A nanobody against a bacterial four-helix bundle

The target is a bacterial four-helix bundle protein. The binder, a nanobody, meets it on a helical surface that mixes charged and nonpolar side chains.

Target sequence: MGNYKELIVWQKSVDLVTDIYSCTKNFPKEELYSLTSQIRRSSISIPSNIAEGHSRRSQIDYLQFLKIARGSCAEFETQLIISKNLNYLNTDEFDHLSKKSEEIAKMLNALITKLQTNS

Starting nanobody: QVQLQESGGGLVQAGGSLRLSCAASGRTSSVYYFGWFRQAPGKEREFVAAIKWLGGITKYVDSVKGRFTISRDNSKNTVYLEMNSLKPEDTAVYYCGATESWGVDYSRPEYYDYWGQGTQVTVSS

Predicted starting complex, target first:
Amino acid sequence: MGNYKELIVWQKSVDLVTDIYSCTKNFPKEELYSLTSQIRRSSISIPSNIAEGHSRRSQIDYLQFLKIARGSCAEFETQLIISKNLNYLNTDEFDHLSKKSEEIAKMLNALITKLQTNS
Amino acid sequence: QVQLQESGGGLVQAGGSLRLSCAASGRTSSVYYFGWFRQAPGKEREFVAAIKWLGGITKYVDSVKGRFTISRDNSKNTVYLEMNSLKPEDTAVYYCGATESWGVDYSRPEYYDYWGQGTQVTVSS
């Protein structure tokens, strides 16, 4: 079984999670169990699903978990936009996080397409 | 497209302090990490400290922990290295580096895309 820790998309997704914890540290306390919790959870779901899918020995399972990870990217980006609109993230933070999210989503799409055409 | 300029080096006695500055210009919005590295004569360029531009997470080589502090001033596009309790072993040319790569081991110099020209730090006994 290959090591998912060598996957660039996994490495980048883990890096994104640490950014989110840093950037949400000062979100208003009333959001702790709401938006803060939700955006942290969606961000963690991305590398978690990549790792779980990669650890399975079935390409069908791998593809399904990658699609879940891609869905988590869309949820995460929605929560980024909400955070920006509420002024919880400044423009610099939002732009950097959005670029990272977009790159991860593109990598997931490419991988999903490759697995679908090779099935 | 990113230019880096170090300053603040000089001669200092052991136990002294210096603050290095790295002024960044150009397309700095594409940089994810800044790092300080140093190179003594006859040695390879060694990692000293790095900072993630977003969120300010820092990393240090063990030999400088507790003595050196990396920080940033986003309004000035400047990264600093505050060096305290300096030792003769800290003598080197100090380089500022920047990278557009992310999700990599930013303690490794091969991942850095841009470098300054270096500033000499000399610690006398």
């Amino acid at each position: 079984m290959g090591n998912y820790k060598e996957l660039i998309v996994w490495q980048k997704s883990v890096d994104l999670v640490t950014d989110i914890y840093s950037c949400t540290k000062n979100f208003p306390k009333e959001e702790l169990y709401s938006l803060t919790s939700q955006i942290r959870r969606s961000s963690i779901s991305i590398p978690s699903n990549i790792a779980e899918g990669h650890s399975r020995r079935s390409q069908i399972d791998y593809l399904q978990f990658l699609k879940i990870a891609r869905g988590s990217c869309a949820e995460f980006e929605t929560q980024l936009i909400i955070s920006k609109n509420l002024n919880y993230l400044n423009t610099d933070e939002f732009d950097h996080l959005s670029k990272k999210s977009e790159e991860i989503a593109k990598m997931l799409n490419a991988l999903i397409t490759k697995l679908q055409t090779n099935s | 497209q990113v230019q880096l300029q170090e300053s603040g080096g000089g001669l200092v006695q052991a136990g002294g302090s210096l603050r290095l500055s790295c002024a960044a210009s150009g397309r700095t919005s594409s940089v994810y990490y800044f790092g300080w590295f140093r190179q003594a004569p006859g040695k390879e360029r060694e990692f000293v400290a790095a900072i993630k531009w977003l969120g300010g997470i820092t990393k240090y080589v063990d030999s400088v922990k507790g003595r050196f502090t990396i920080s940033r001033d986003n309004s000035k596009n400047t990264v600093y290295l505050e060096m305290n309790s300096l030792k003769p072993e800290d003598t080197a040319v100090y380089y500022c580096g920047a990278t557009e790569s992310w999700g990599v081991d930013y303690s490794r110099p091969e991942y850095y895309d841009y470098w300054g020209q270096g500033t000499q730090v000399t610690v006398s006994s």

Residues are numbered sequentially along each chain, not by an antibody scheme. All structures and binding effects here are computed, and none is measured in the laboratory. Each variant is built on the best design so far, the parent, and compared with it. Mutations are always in the binder.

1. K52L + G103F. In CDR2, Lys52 forms salt bridges with target Asp15 and Asp19 and hydrogen bonds to Thr18. In CDR3, Gly103 grazes target Gln11, Lys12 and Asp15. With these mutations in place, the binder is predicted to fall far short of the parent, and it cannot be placed reliably. Leucine offers the aspartates no countercharge, and phenylalanine may crowd the helix. Either could be responsible.

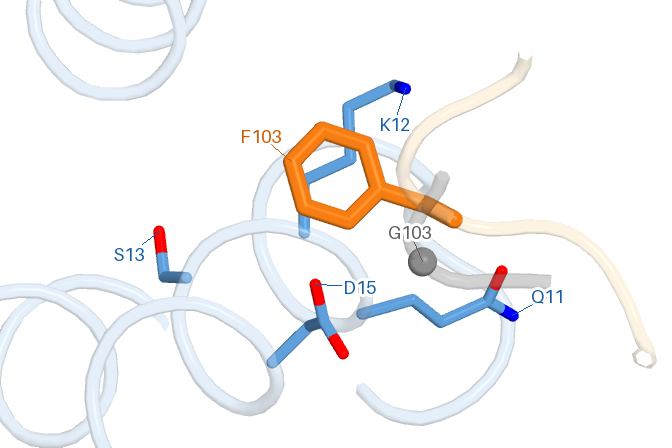
G103F, laid onto the parent's pose near target Gln11, Lys12, Ser13 and Asp15, with the old side chain gray, the new one orange and target residues blue. The close-ups each come from a single predicted structure, whose polar contacts are dashed; only those that persist from model to model count as bonds in the text.

2. S29R + Y32T + G103S. In CDR1, the Ser29 backbone hydrogen bonds to target His96, and Tyr32 rests against His96 and Lys100. Gly103 lies at the edge of the contact. There is reason to expect that this set makes binding much weaker. No trustworthy complex emerges. Threonine probably cannot cover the surface that the tyrosine ring does, though its effect is not isolated.

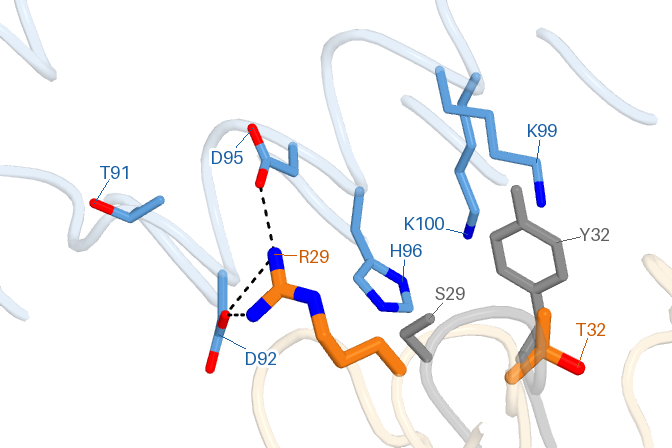
S29R + Y32T near target Asp92, His96, Lys99 and Lys100.

3. S29R + Y32I + G55S. Ser29 and Tyr32 again hold target His96, while Gly55 in CDR2 brushes target Ser22. Given these mutations, the binder is predicted to bind far worse, and its placement is uncertain. Isoleucine is hydrophobic but lacks a flat ring, and arginine adds positive charge near the target's lysines. Variants 2 and 3 both lose the ring and gain the arginine, so these explanations cannot be separated.

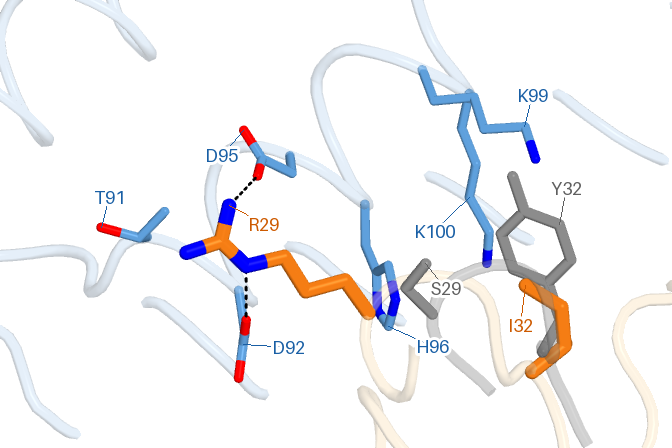
S29R + Y32I near target Asp92, His96, Lys99 and Lys100.

4. W102F + G103S. Trp102, next to Gly103 in CDR3, lies against target Lys12, Asp15, Lys100, Glu103 and Ile104. It hydrogen bonds to Glu103 and, through its backbone, to Lys12. This variant is predicted to underperform the parent badly, with no dependable binding mode. Phenylalanine is smaller than tryptophan and has no ring NH, so it may fill this polar-edged site poorly.

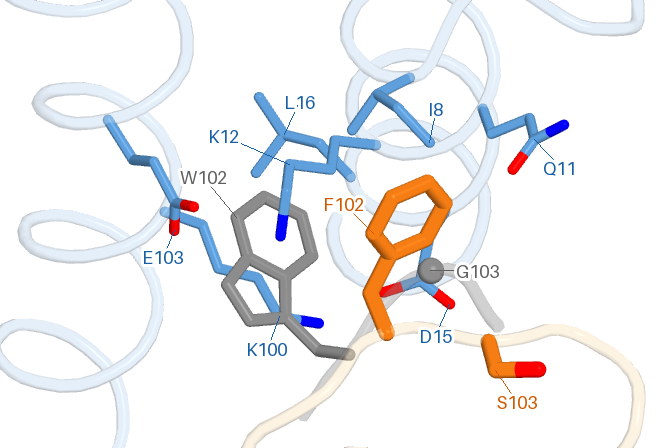
W102F + G103S near target Lys12, Asp15, Lys100 and Glu103.

5. W102R + G103T. The mutations replace the same tryptophan, which spans target Lys12 and Lys100, and its lightly engaged neighbor. Binding is expected to be much weaker, and the docking is unresolved. Arginine can donate hydrogen bonds, but it may be repelled by those lysines. Threonine could also strain a loop that had glycine's freedom.

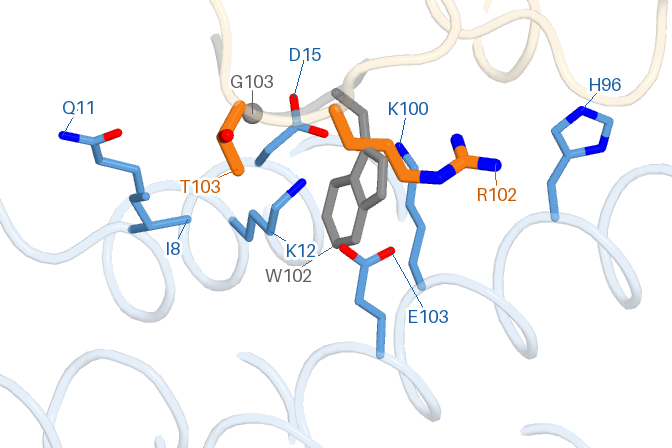
W102R + G103T, laid onto the parent's pose near target Lys12, Asp15, Lys100 and Glu103.

6. V31M + D113S. Val31 in CDR1 only skims target His96, and Asp113 in CDR3 makes no lasting contact. Given this pair, the binder is predicted to bind better, and it becomes the parent. Met31 hydrogen bonds to His96 through its backbone, while Ser113 stays off the target. That backbone bond needs no particular side chain, so the gain may reflect loop positioning, influenced by either mutation.

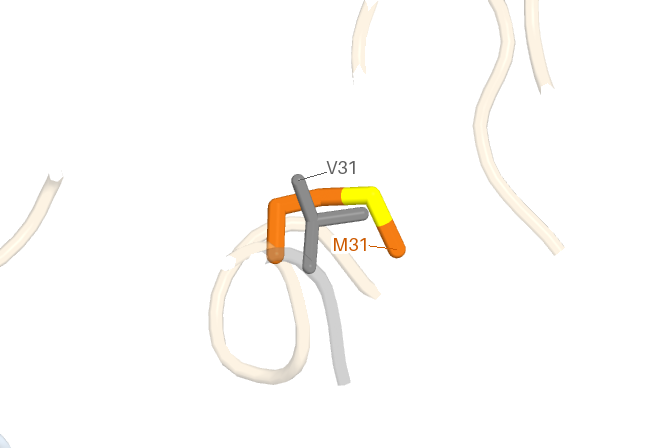
V31M, with no target residue close enough to be drawn.

7. S30N + Y32P + W102Y. Ser30 has no stable contact, Tyr32 leans on target His96 and Lys100, and Trp102 anchors CDR3 around target Lys12 and Asp15. With these in place, the binder is predicted to trail the parent by a wide margin. No credible pose is found. Proline removes an aromatic ring and restricts the backbone, and tyrosine differs from tryptophan in size and donor position, so both loops may be disturbed.

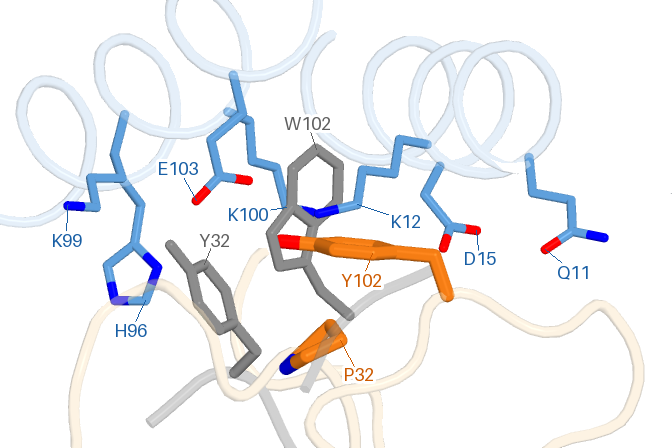
W102Y + Y32P near target Lys12, Asp15, His96, Lys100 and Glu103.

8. Y106R + S113D. Neither CDR3 residue holds a steady contact, and S113D restores the starting aspartate. There is reason to expect weaker binding. The new residues also stay clear of the target, yet the bond from binder Met31 to target His96 disappears. An indirect effect on the loops is plausible, but the contacts do not show how it arises.

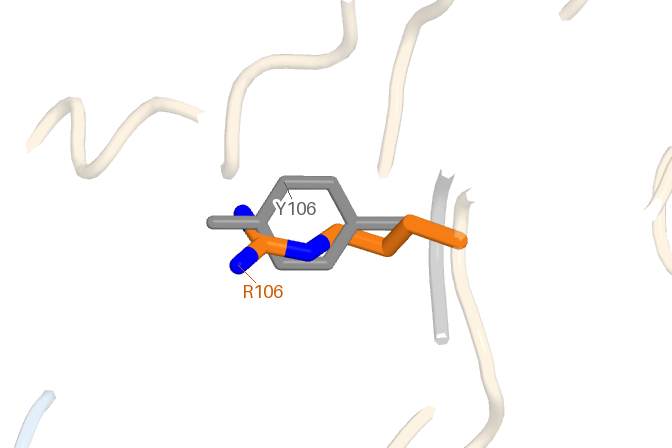
Y106R, with no target residue near enough to be drawn.

9. Y32F + G55R + I57V. Tyr32 contacts target His96 and Lys100, Gly55 starts out beside target Ser22, and Ile57 sits against Thr18 and Ser22. Given this set, the binder is expected to bind far worse, and no convincing complex forms. Losing the hydroxyl or shortening the isoleucine could matter, as could forcing arginine into a glycine's place in the CDR2 turn.

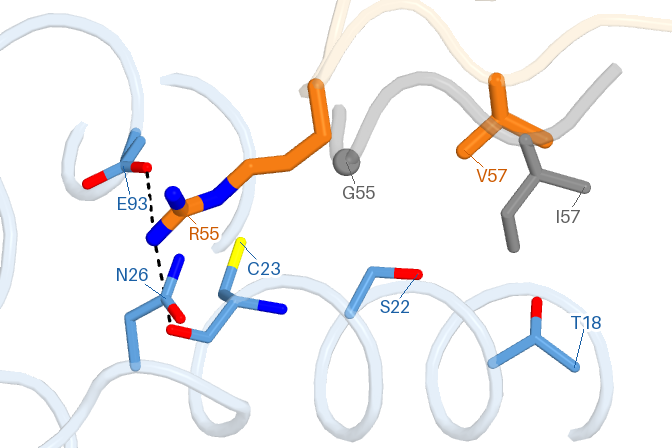
G55R + I57V near target Thr18, Ser22, Cys23, Asn26 and Glu93.

10. W53Y + S101E + V104P. Trp53 in CDR2 hydrogen bonds to target Asp92, while Ser101 and Val104 in CDR3 make no persistent contact. With these mutations, the binder is predicted to outperform the parent by a large margin, and it is carried forward. Tyr53 settles against target His96, Pro104 meets target Ile8, and Glu101 remains unengaged. In CDR1, Ser29 now touches target Asp92, Ser30 touches target Lys99, and Tyr32 hydrogen bonds to that lysine. Binder Trp102 now covers target Ile8, Gln11, Lys12 and Asp15. Hydrogen bonds from binder Tyr33 to target Asp15 and from binder Lys52 to target Thr18 are lost, as is binder Leu54's contact with target Glu93. Proline may stiffen CDR3 while adding nonpolar contact, but the whole interface adjusts and no single mutation can take the credit.

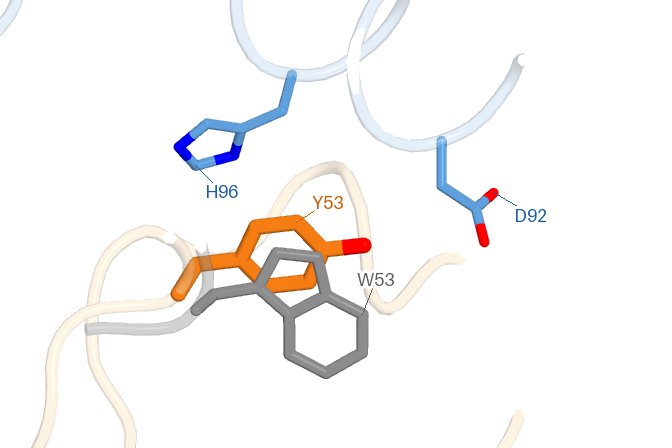
W53Y beside target Asp92 and His96.

11. M31V + P104E + Y106R. Met31 bonds to target His96 through its backbone, Pro104 touches target Ile8, and Tyr106 is off the interface. Binding is expected to be much weaker. Val31 keeps the backbone bond, so methionine is not required for it. Glu104 loses Ile8, and Arg106 makes no steady contact. Binder Tyr32 loses its contact with target His96 and its bond to Lys99, and binder Glu100 loses a backbone bond to that same lysine. A flexible, charged glutamate probably suits Ile8 poorly, although Y106R, also present in variant 8, may share the blame.

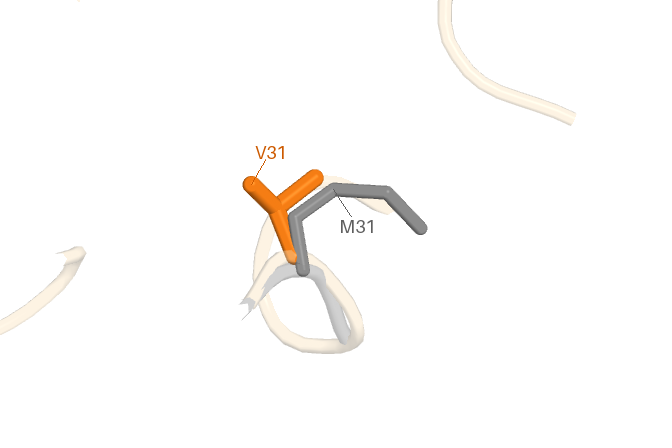
M31V, with no target residue close enough to be drawn.

12. S29H + K52F. Ser29 touches target Asp92 and bonds to His96. Lys52 pairs with target Asp15 and Asp19, though it also lies near the like-charged target Lys100. Given this pair, the binder is predicted to bind far worse, and its position cannot be established. As in variant 1, a nonpolar residue faces the aspartates, and losing their partner probably outweighs any relief of repulsion. Histidine's bulk may contribute.

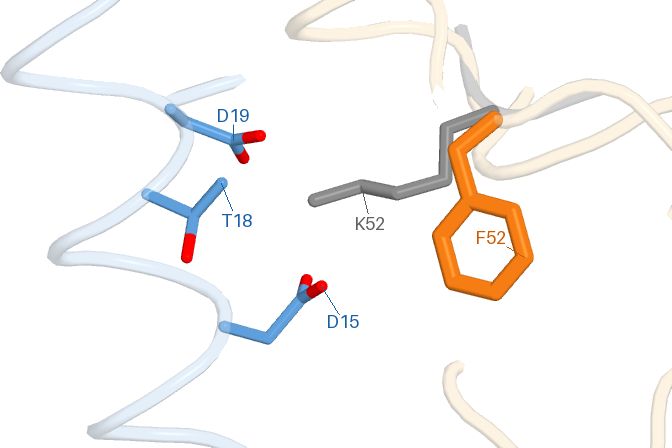
K52F, laid onto the parent's pose near target Asp15, Thr18 and Asp19.

13. K52G + L54G. Lys52 supplies the salt bridges, and Leu54 nestles among target Asp19, Cys23, His96 and Leu97. Stripped of both side chains, the binder is predicted to fall far below the parent. The pose shifts. Gly52 loses contact, while the Gly54 backbone hydrogen bonds to target Asp19 and Ser22. Binder Thr28 and Ser29 gain bonds to target Asp92, and binder Tyr32 swaps its bond to target Lys99 for simple contact. Binder Ser30 loses that lysine, and Met31 loses its bond to target His96. The new hydrogen bonds apparently cannot replace charge pairing and nonpolar burial.

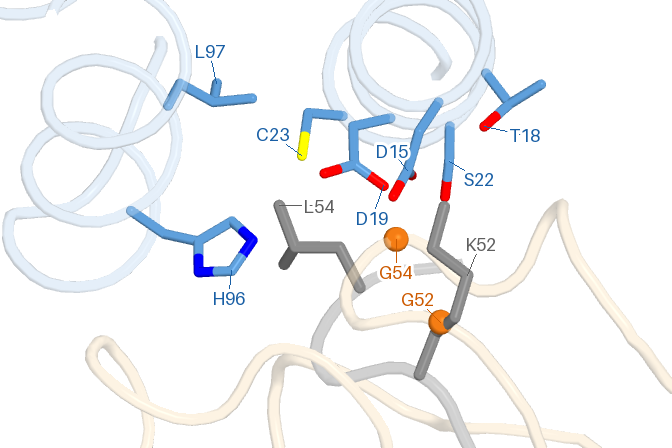
L54G + K52G near target Asp15, Asp19, Ser22, Cys23, His96 and Leu97.

14. K52S + W102F + Y111N. Lys52 pairs with the target aspartates, Trp102 spans target Ile8, Gln11, Lys12 and Asp15 with a hydrogen bond to Asp15, and Tyr111 has no steady contact. There is reason to expect much weaker binding. Ser52 hardly reaches Asp19, Phe102 keeps only its packing against Lys12 and Asp15, and Asn111 stays unengaged. Binder Ile57 gains target Thr18, but binder Leu54 loses target Cys23 and binder Glu100 loses its bond to target Lys99. Removing both the charge and the indole donor from around Asp15 is a likely cause.

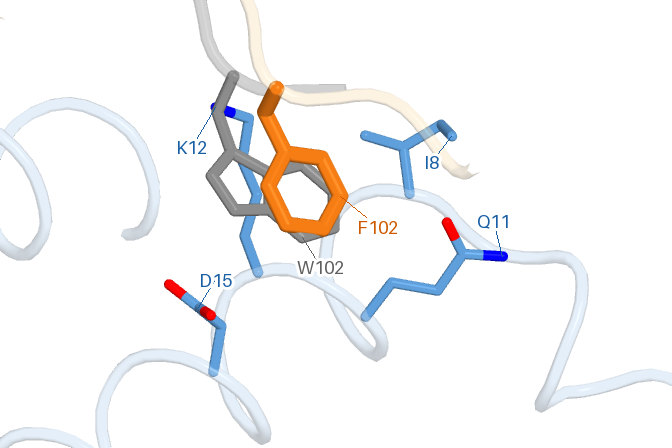
W102F near target Ile8, Gln11, Lys12 and Asp15.

15. G103S + Y111L. Neither CDR3 residue has a stable target contact in this parent. Given these mutations, the binder is predicted to bind better, and the variant is kept. Ser103 and Leu111 also stay off the target. Binder Tyr32 trades its hydrogen bond to target Lys99 for packing against Lys99 and Glu103. The contacts do not explain how this comes about. G103S also appears in variants 2 and 4, so their poor predictions probably reflect the accompanying mutations or the earlier loop arrangement.

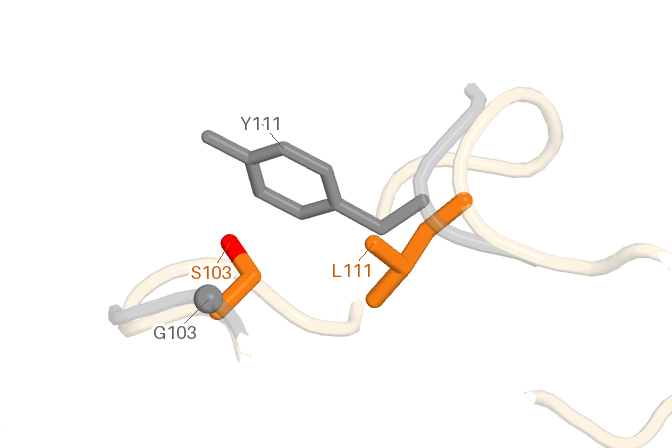
G103S + Y111L, with no target residue near enough to be drawn.

Variant 15 is the best design overall, with a confidently modelled interface and predicted binding far better than at the start. It carries V31M + W53Y + S101E + G103S + V104P + Y111L + D113S.

Final nanobody: QVQLQESGGGLVQAGGSLRLSCAASGRTSSMYYFGWFRQAPGKEREFVAAIKYLGGITKYVDSVKGRFTISRDNSKNTVYLEMNSLKPEDTAVYYCGATEEWSPDYSRPELYSYWGQGTQVTVSS

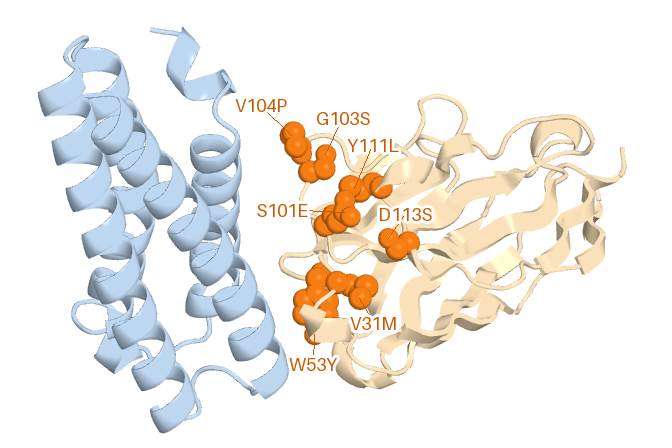
The final complex, with the target pale blue, the binder pale orange and side chains that differ from the start as orange spheres.

The predictions favor a binder that grips both the helix bearing target Asp15 and the helix bearing target His96. On the first, they favor lysine at binder position 52, facing Asp15 and Asp19. They also favor tryptophan at binder position 102, covering Ile8 through Asp15 and hydrogen bonding to Asp15, with proline at position 104 against Ile8. Binder Leu54 bridges the helices, supplying a nonpolar side chain near target Cys23 and Leu97.

On the second helix, target His96 is the hub, met by binder Tyr32 and Tyr53 and by backbone bonds from positions 29 and 31. Tyr32 also lies along target Lys99, Lys100 and Glu103, hydrogen bonding to the glutamate, while the backbone of binder Glu100 holds target Lys99.

The predictions argue against removing the charge at binder position 52, replacing Tyr32 or Trp102, shrinking Leu54, or introducing bulk at position 29 or arginine at 106. Every variant combines mutations, so these are patterns rather than isolated effects. The predicted gains come from sets that leave those anchors intact and alter the loops around them.